Q: Which surface of the target does this nanobody cover?

A: The target is bacterial osmotically inducible protein C, and the nanobody lies across a patch of helices and the neighbouring strands. All structures and outcomes here are computed predictions, which real binding may not follow.

Q: Here are the starting sequences, each numbered sequentially, without an antibody numbering scheme.

Target: MQTYQVRVERVDAQHARAFVRSYALELGARRADTEAGFNPVETLLAATGACLLTSLQFVAETSRIPLDDARVELEATRQDKPPILTRIHYNLHLQSPAPQERLQQLVALAQRNSTVLQTLAQAVELEGTWEVVP

Nanobody: DVQLVESGGGLVQPGGSLRLSCAASGFTFSIYDMGWFRQAPGKEREFIGSITRNGIPPFYAVSEKGRFTISRDNSKNTLYLQMNSLRPEDTAVYYCAAIKIEGLGATNYWGQGTLVTVSS

Folding the sequences together gives this model.
């Protein structure tokens, strides 16, 4: 069992700062302010994408599936009442010579072994697509 | 022994629709991921879409999203593929796959396939 801890402080009206160990991350404090950096929803999406890419790399190495590169684009849908994300869509771009059966296995295993994706699936509708790119 | 039997294939005109079924037996259906693949003559087997044991979220190949819908009914041990707006390029043998995931390993088991022909 693992425990994670992060401290977050207000910096000013447009910014918050997160701290963990020796690291700090500047965050935008307002959802509508596109010039203040990543807002909280965008930060959630970035963490989701990073978790998926990390899981893809781990599974590809463990299962010996060649994966030359991977990218993911994510988008989320928010409603106002209540203020929740109702849906997250992510599209994986996979650079790999592997047969599509192996890539299907890779994506399935990566999703199943992604802590962030599995956690979000309990509250948000998740939809994934993938494609092979040159 | 894993057994998968596809049905619902046939001849259809371009723009038409078909619903494929895959009846499963010989294993605990509700704990497997399931998927659809197809193979046209002279081509490698191509991924269409998959669905987790819980039914959410579905995965689709990008090229097929919006036209094809995959679903499952765990009470009937059956996987479905709804295909709309069919094109001659969709002509292929369609295969059901049972996807066994154990830890960091995965194994696919295949049905015998059902032929879909899209032709004027």
């Amino acid at each position: 069992m693992q425990t994670y801890q992060v401290r977050v402080e207000r910096v000013d009206a447009q910014h918050a700062r997160a701290f963990v160990r020796s690291y700090a991350l500047e965050l935008g404090a307002r959802r509508a302010d596109t010039e203040a950096g990543f807002n909280p929803v965008e930060t959630l999406l970035a963490a989701t994408g990073a978790c998926l890419l990390t899981s893809l790399q781990f599974v590809a190495e463990t299962s010996r599936i060649p994966l030359d590169d991977a990218r993911v684009e994510l988008e989320a849908t928010r409603q106002d009442k209540p203020p929740i994300l109702t849906r997250i869509h992510y599209n994986l771009h996979l650079q790999s010579p592997a047969p599509q059966e192996r890539l299907q296995q890779l994506v399935a295993l990566a999703q199943r072994n992604s802590t962030v994706l599995q956690t979000l699936a309990q509250a948000v509708e998740l939809e994934g697509t993938w494609e092979v790119v040159p | 022994d894993v057994q998968l039997v596809e049905s619902g294939g046939g001849l259809v005109q371009p723009g038409g629709s078909l619903r494929l079924s895959c009846a499963a037996s010989g294993f605990t259906f509700s704990i497997y991921d399931m998927g659809w693949f197809r193979q046209a003559p002279g081509k490698e087997r191509e991924f269409i879409g998959s669905i987790t044991r819980n039914g959410i979220p579905p995965f689709y190949a990008v090229s097929e999203k919006g036209r094809f819908t995959i679903s499952r009914d765990n009470s009937k041990n059956t996987l479905y593929l709804q295909m709309n707006s069919l094109r001659p390029e969709d002509t292929a043998v369609y295969y059901c796959a049972a996807i066994k995931i154990e830890g960091l390993g995965a194994t696919n088991y295949w049905g015998q396939g059902t032929l879909v022909t899209v032709s004027s």

With this nanobody as the reference, what comes of changing its leucine 104 to phenylalanine and asparagine 108 to tyrosine?

A: The pair is predicted to be severely damaging. In the reference's CDR3 loop, Leu104 rests against target Phe58 and Thr62 and makes a backbone hydrogen bond to Ser63. Binder Asn108 meets target Glu101 and hydrogen-bonds to Gln104 and Gln105. The candidate cannot be placed reliably on the target, and neither mutation can be blamed alone.

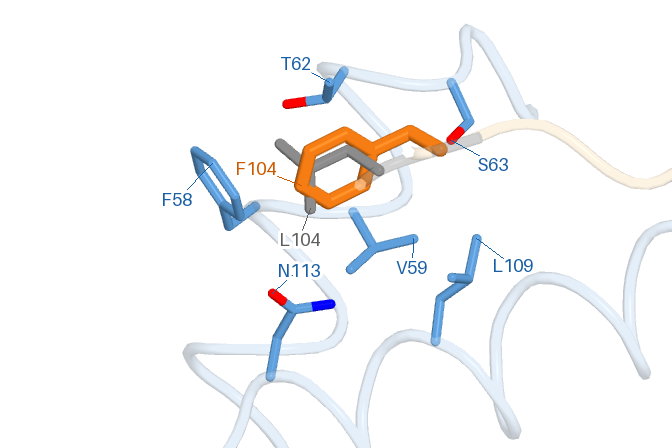
Leucine 104 to phenylalanine, with the old side chain gray, the new one orange, and target residues including Phe58, Thr62 and Ser63 blue. Here and below, any dashes link polar atoms that lie close in one sampled model; a bond that most other predictions lack is treated as absent in the text.

Q: What about proline 58 to threonine, in CDR2?

A: The modelled interface improves, and this candidate becomes the reference. Pro58 only grazes the target strand from Leu126 to Gly128, whereas Thr58 forms a backbone-to-backbone hydrogen bond with Gly128. Unlike proline, threonine has a backbone NH and readily adopts a strand shape, which probably helps the chains pair, although binder Pro57 loses contact with target Leu126.

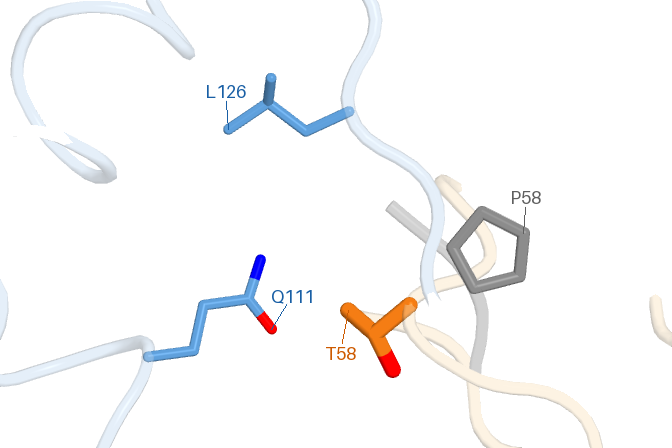
Proline 58 to threonine, beside target Gln111 and Leu126.

Q: And threonine 107 to isoleucine, in CDR3?

A: It is predicted to diminish binding, so the reference stands. Either side chain merely brushes target Gln105, but neighbouring binder Asn108 loses its contact with target Glu101. The cost may therefore come indirectly, through a shift in the loop.

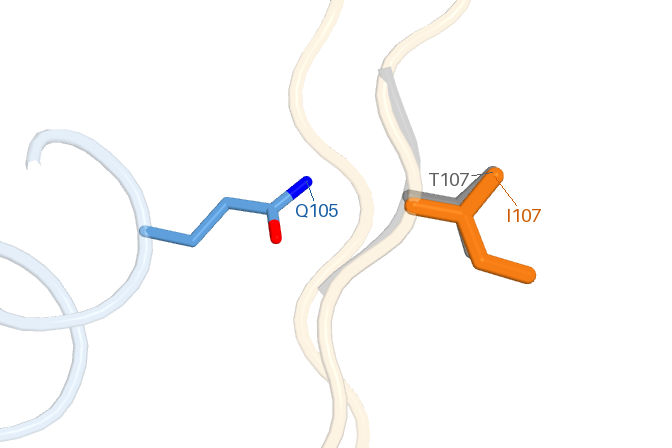
Threonine 107 to isoleucine, near target Gln105.

Q: How does asparagine 108 to serine fare?

A: The modelled interface deteriorates sharply. No dependable placement emerges for this candidate, so its contacts are unknown. Serine is polar but shorter, and probably cannot reproduce the hydrogen bonds that asparagine makes to target Gln104 and Gln105.

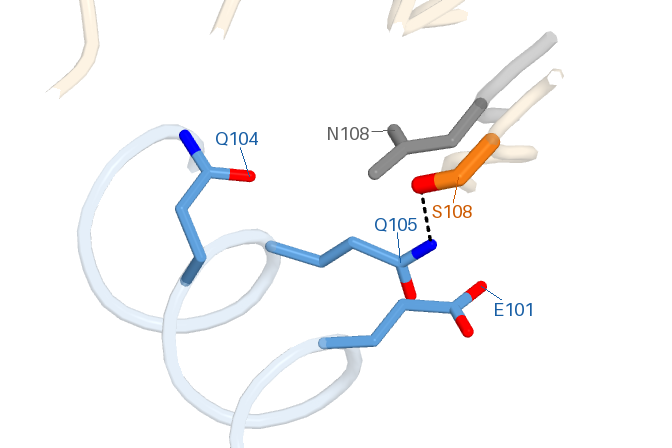
Asparagine 108 to serine, with target Glu101, Gln104 and Gln105.

Q: What happens with alanine 106 to asparagine?

A: Predicted binding falls steeply. Binder Ala106 nestles against Gln105 and Leu109 on a target helix, while the candidate has no trustworthy bound arrangement. A larger, polar side chain plausibly fits poorly so close to a leucine.

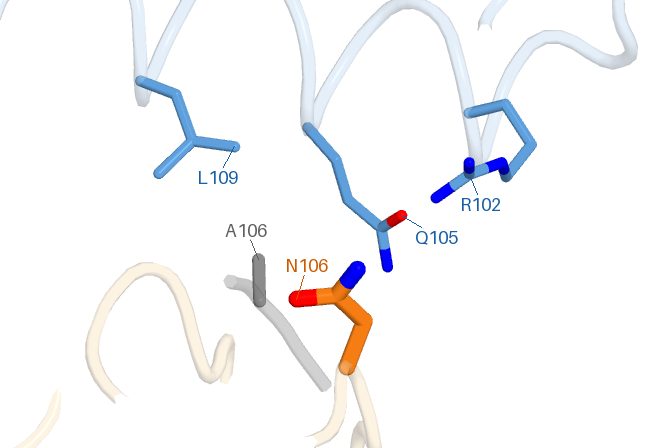
Alanine 106 to asparagine, with the candidate laid onto the reference's pose near target Arg102, Gln105 and Leu109.

Q: Suppose CDR2 takes both isoleucine 56 to arginine and phenylalanine 59 to isoleucine?

A: Together they are predicted to be advantageous, and both enter the reference. Ile56 has no steady partner, but Arg56 lies against target Ala121, hydrogen-bonds to its backbone and forms a salt bridge with Glu125. Ile59 keeps target Gln111 and Gly128 while giving up phenylalanine's wider reach, including Tyr90, Val107 and Trp130. Elsewhere, binder Pro57 regains target Leu126. The arginine's contacts may outweigh the lost aromatic surface, but the mutations' contributions cannot be separated.

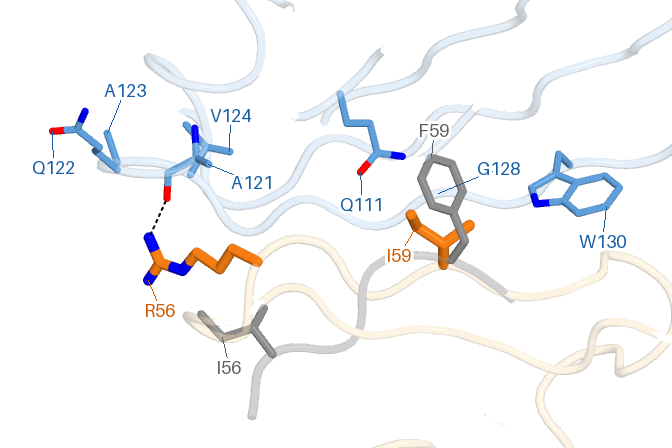
Isoleucine 56 to arginine and phenylalanine 59 to isoleucine, with target residues including Gln111, Ala121, Gly128 and Trp130.

Q: What of aspartate 33 to asparagine with glycine 105 to arginine?

A: This candidate is predicted to diminish binding greatly and is set aside. Asp33, in CDR1, forms a salt bridge with target Arg112, whereas neutral Asn33 finds no lasting contact. Binder position 105 only skims target Leu109 either way, and binder Arg56 lets go of target Ala121. Losing the charge pair is a likely contributor, though the added arginine could also matter.

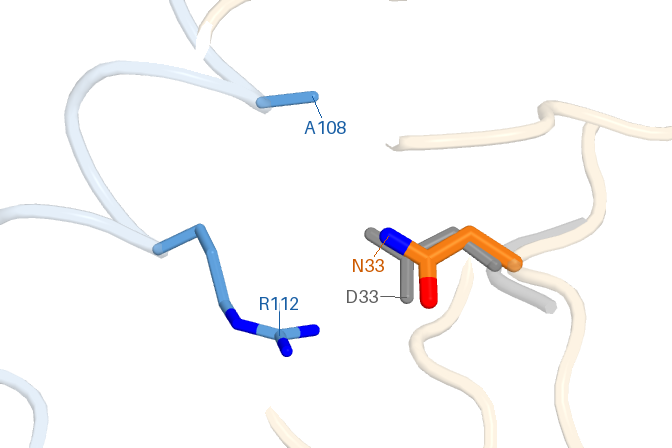
Aspartate 33 to asparagine, near target Ala108 and Arg112.

Q: And proline 57 to isoleucine?

A: That is predicted to boost binding, making this candidate the reference. Pro57 touches only target Leu126, while Ile57 also reaches Leu117 and Ala121. Its branched hydrocarbon side chain seems to cover this nonpolar patch more fully. Nearby, binder Ile59 trades target Gln111 for Thr129 and Trp130.

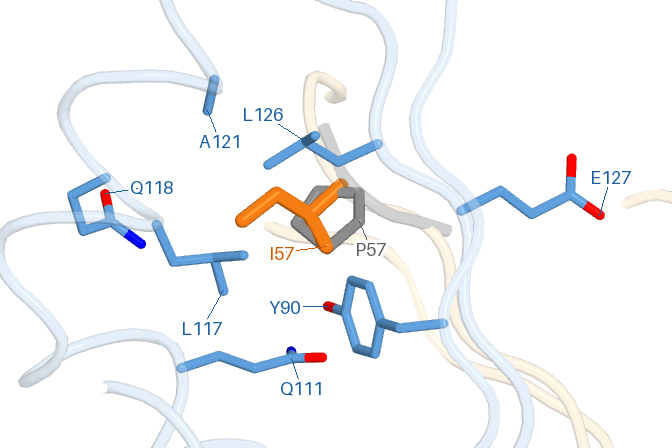
Proline 57 to isoleucine, among target residues including Leu117, Ala121 and Leu126.

Q: How about arginine 53 to leucine plus isoleucine 101 to proline?

A: The modelled interface deteriorates badly. Binder Arg53 lies against target Arg112 despite their like charges, and Leu53 loses that contact. Binder Ile101 covers target Ala108, Leu109 and Arg112, but Pro101 scarcely reaches that helix. Binder Leu104 also parts from target Phe58. Proline may distort CDR3, though its effect is not isolated.

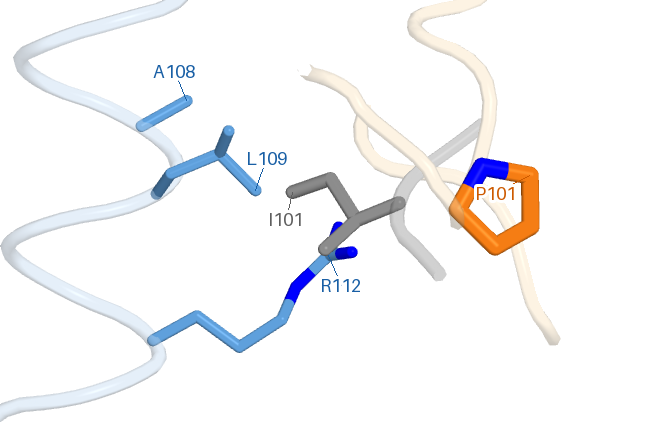
Isoleucine 101 to proline, with target Ala108, Leu109 and Arg112.

Q: What does arginine 53 to tryptophan do alongside asparagine 108 to tyrosine?

A: The combination is predicted to be damaging. Trp53 makes only glancing contact with target Arg112. Tyr108 keeps the hydrogen bond to target Gln104 but loses the one to Gln105, along with the Glu101 contact. Other CDR3 contacts loosen, including the bond from binder Leu104 to target Ser63. Gains such as a salt bridge between binder Arg45 and target Glu101 apparently fail to compensate.

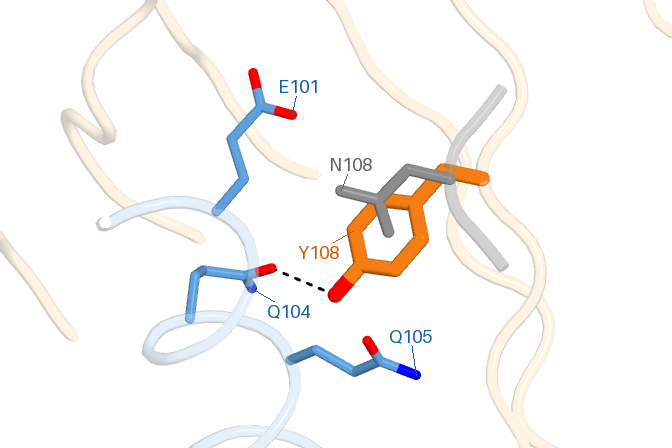
Asparagine 108 to tyrosine, beside target Glu101, Gln104 and Gln105.

Q: And isoleucine 101 to leucine with asparagine 108 to valine?

A: Binding is predicted to diminish, leaving the reference in place. Leu101 keeps the same target partners as isoleucine. Val108 still touches target Gln105, but its side chain cannot hydrogen-bond, and binder Ile99 separates from target Gln104. This suggests position 108 as the source of the loss, consistent with the serine candidate.

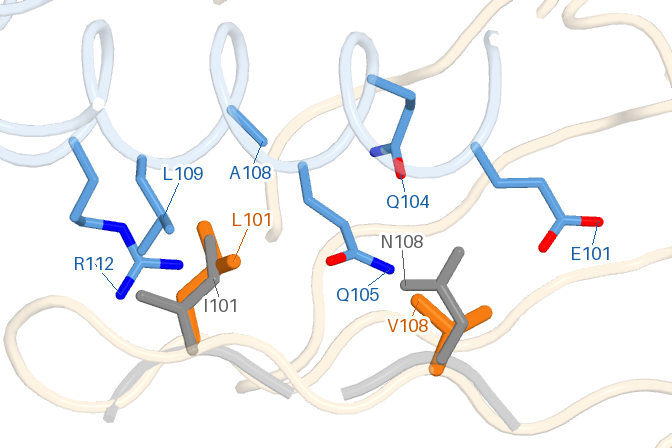
Isoleucine 101 to leucine and asparagine 108 to valine, with target residues including Gln104, Gln105, Leu109 and Arg112.

Q: What follows from isoleucine 57 to glycine?

A: The modelled interface deteriorates. Without a side chain, Gly57 leaves target Leu117 and Ala121 and hardly meets Leu126. Binder Arg56 also loses its hold on target Ala121, so isoleucine probably both covers the patch and steadies the loop.

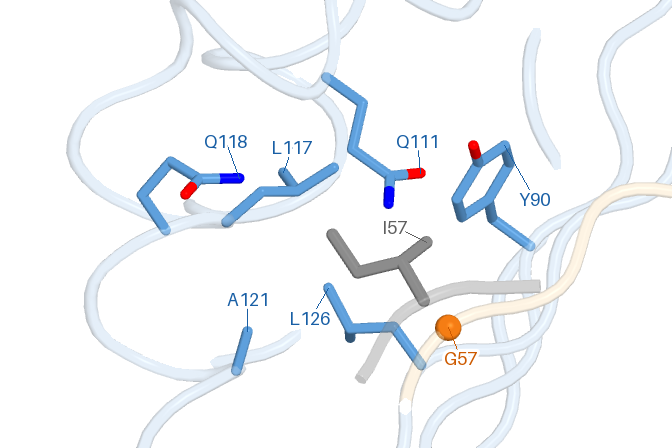
Isoleucine 57 to glycine, near target residues including Leu117, Ala121 and Leu126.

Q: How does leucine 104 to tryptophan compare?

A: It is predicted to be tolerated, with no clear change, so the reference keeps leucine. Trp104 preserves the contacts with target Phe58, Thr62 and Ser63 and adds Val59 and Asn113. There appears to be room for a large ring, but the contacts do not explain why the added surface brings no benefit.

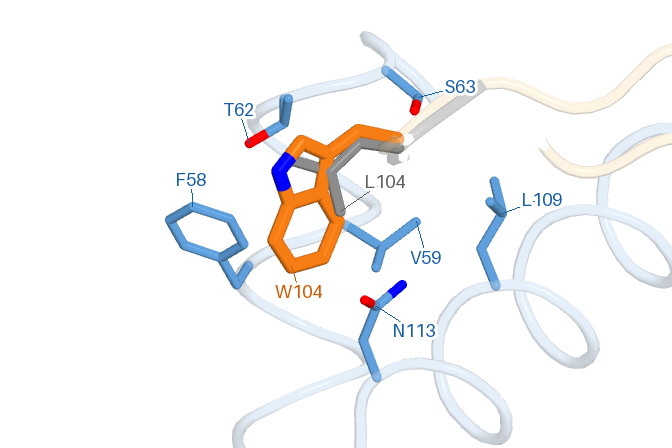
Leucine 104 to tryptophan, among target residues including Phe58, Val59, Thr62 and Asn113.

Q: What about isoleucine 31 to glutamate, in CDR1?

A: Predicted binding is essentially unchanged, and the mutation is not carried forward. Neither residue engages the target steadily, which probably explains why the new charge matters so little.

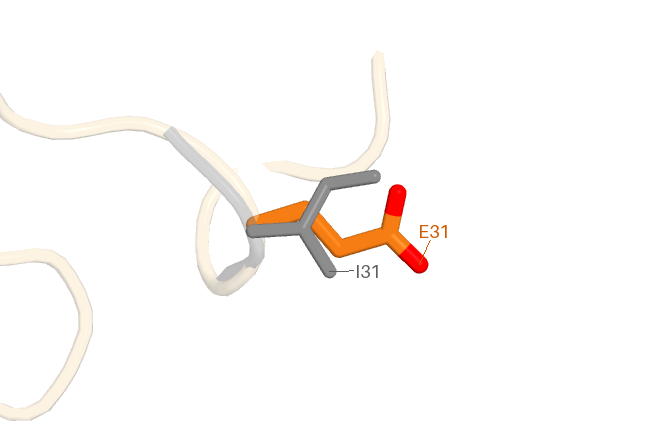
Isoleucine 31 to glutamate, with no target residue close enough to be drawn.

Q: And isoleucine 59 to threonine?

A: The prediction is about level, so isoleucine stays. Thr59 remains against target Gly128, loses Thr129 and Trp130, and gains a hydrogen bond to Gln111. The polar gain may roughly balance the lost packing.

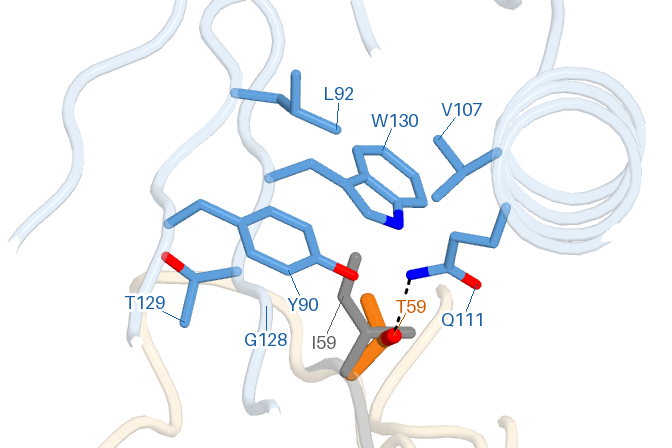
Isoleucine 59 to threonine, with target residues including Gln111, Gly128, Thr129 and Trp130.

Q: Which design is best overall?

A: It is the one combining isoleucine 56 to arginine, proline 57 to isoleucine, proline 58 to threonine and phenylalanine 59 to isoleucine. It is predicted to be far better than the start, and its interface is modelled with confidence.

Final nanobody: DVQLVESGGGLVQPGGSLRLSCAASGFTFSIYDMGWFRQAPGKEREFIGSITRNGRITIYAVSEKGRFTISRDNSKNTLYLQMNSLRPEDTAVYYCAAIKIEGLGATNYWGQGTLVTVSS

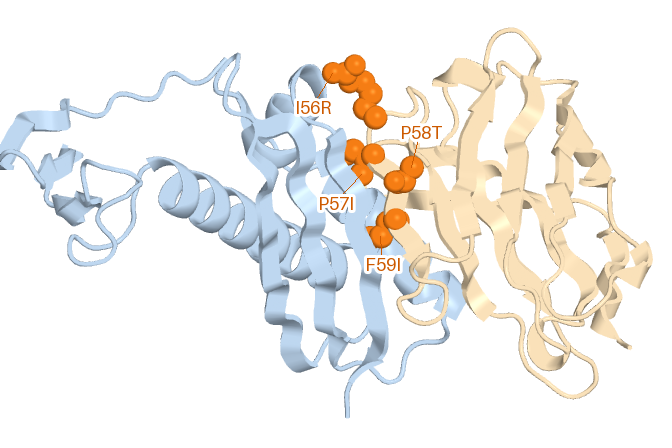
The final complex, with the target pale blue, the binder pale orange, and side chains that differ from the start as orange spheres.

Q: What does this target want from a binder?

A: The predictions favor backbone pairing along the target strand from Leu126 to Trp130, supplied by binder Thr58, Tyr60 and Val62. Beside it, they favor a hydrophobic side chain at binder position 57 over target Leu117, Ala121 and Leu126. Binder Arg56 reaches target Ala121, though its benefit is seen only together with Ile59.

Along the helices, the favored binder has a small alanine at 106, an aliphatic residue at 101, and asparagine at 108 to hydrogen-bond with target Gln104 and Gln105. An acidic residue at binder position 33 probably helps by pairing with target Arg112. Framework residues Phe37, Phe47 and Trp110 add aromatic contacts, although no candidate varies them.

There is latitude in the binder for glutamate at 31, threonine at 59 and tryptophan at 104. The predictions argue against proline at 57 or 58, glycine at 57, asparagine at 106, isoleucine at 107 and serine at 108. From paired mutations only, they also caution against neutralizing Asp33, placing proline at 101, or putting tyrosine or valine at 108.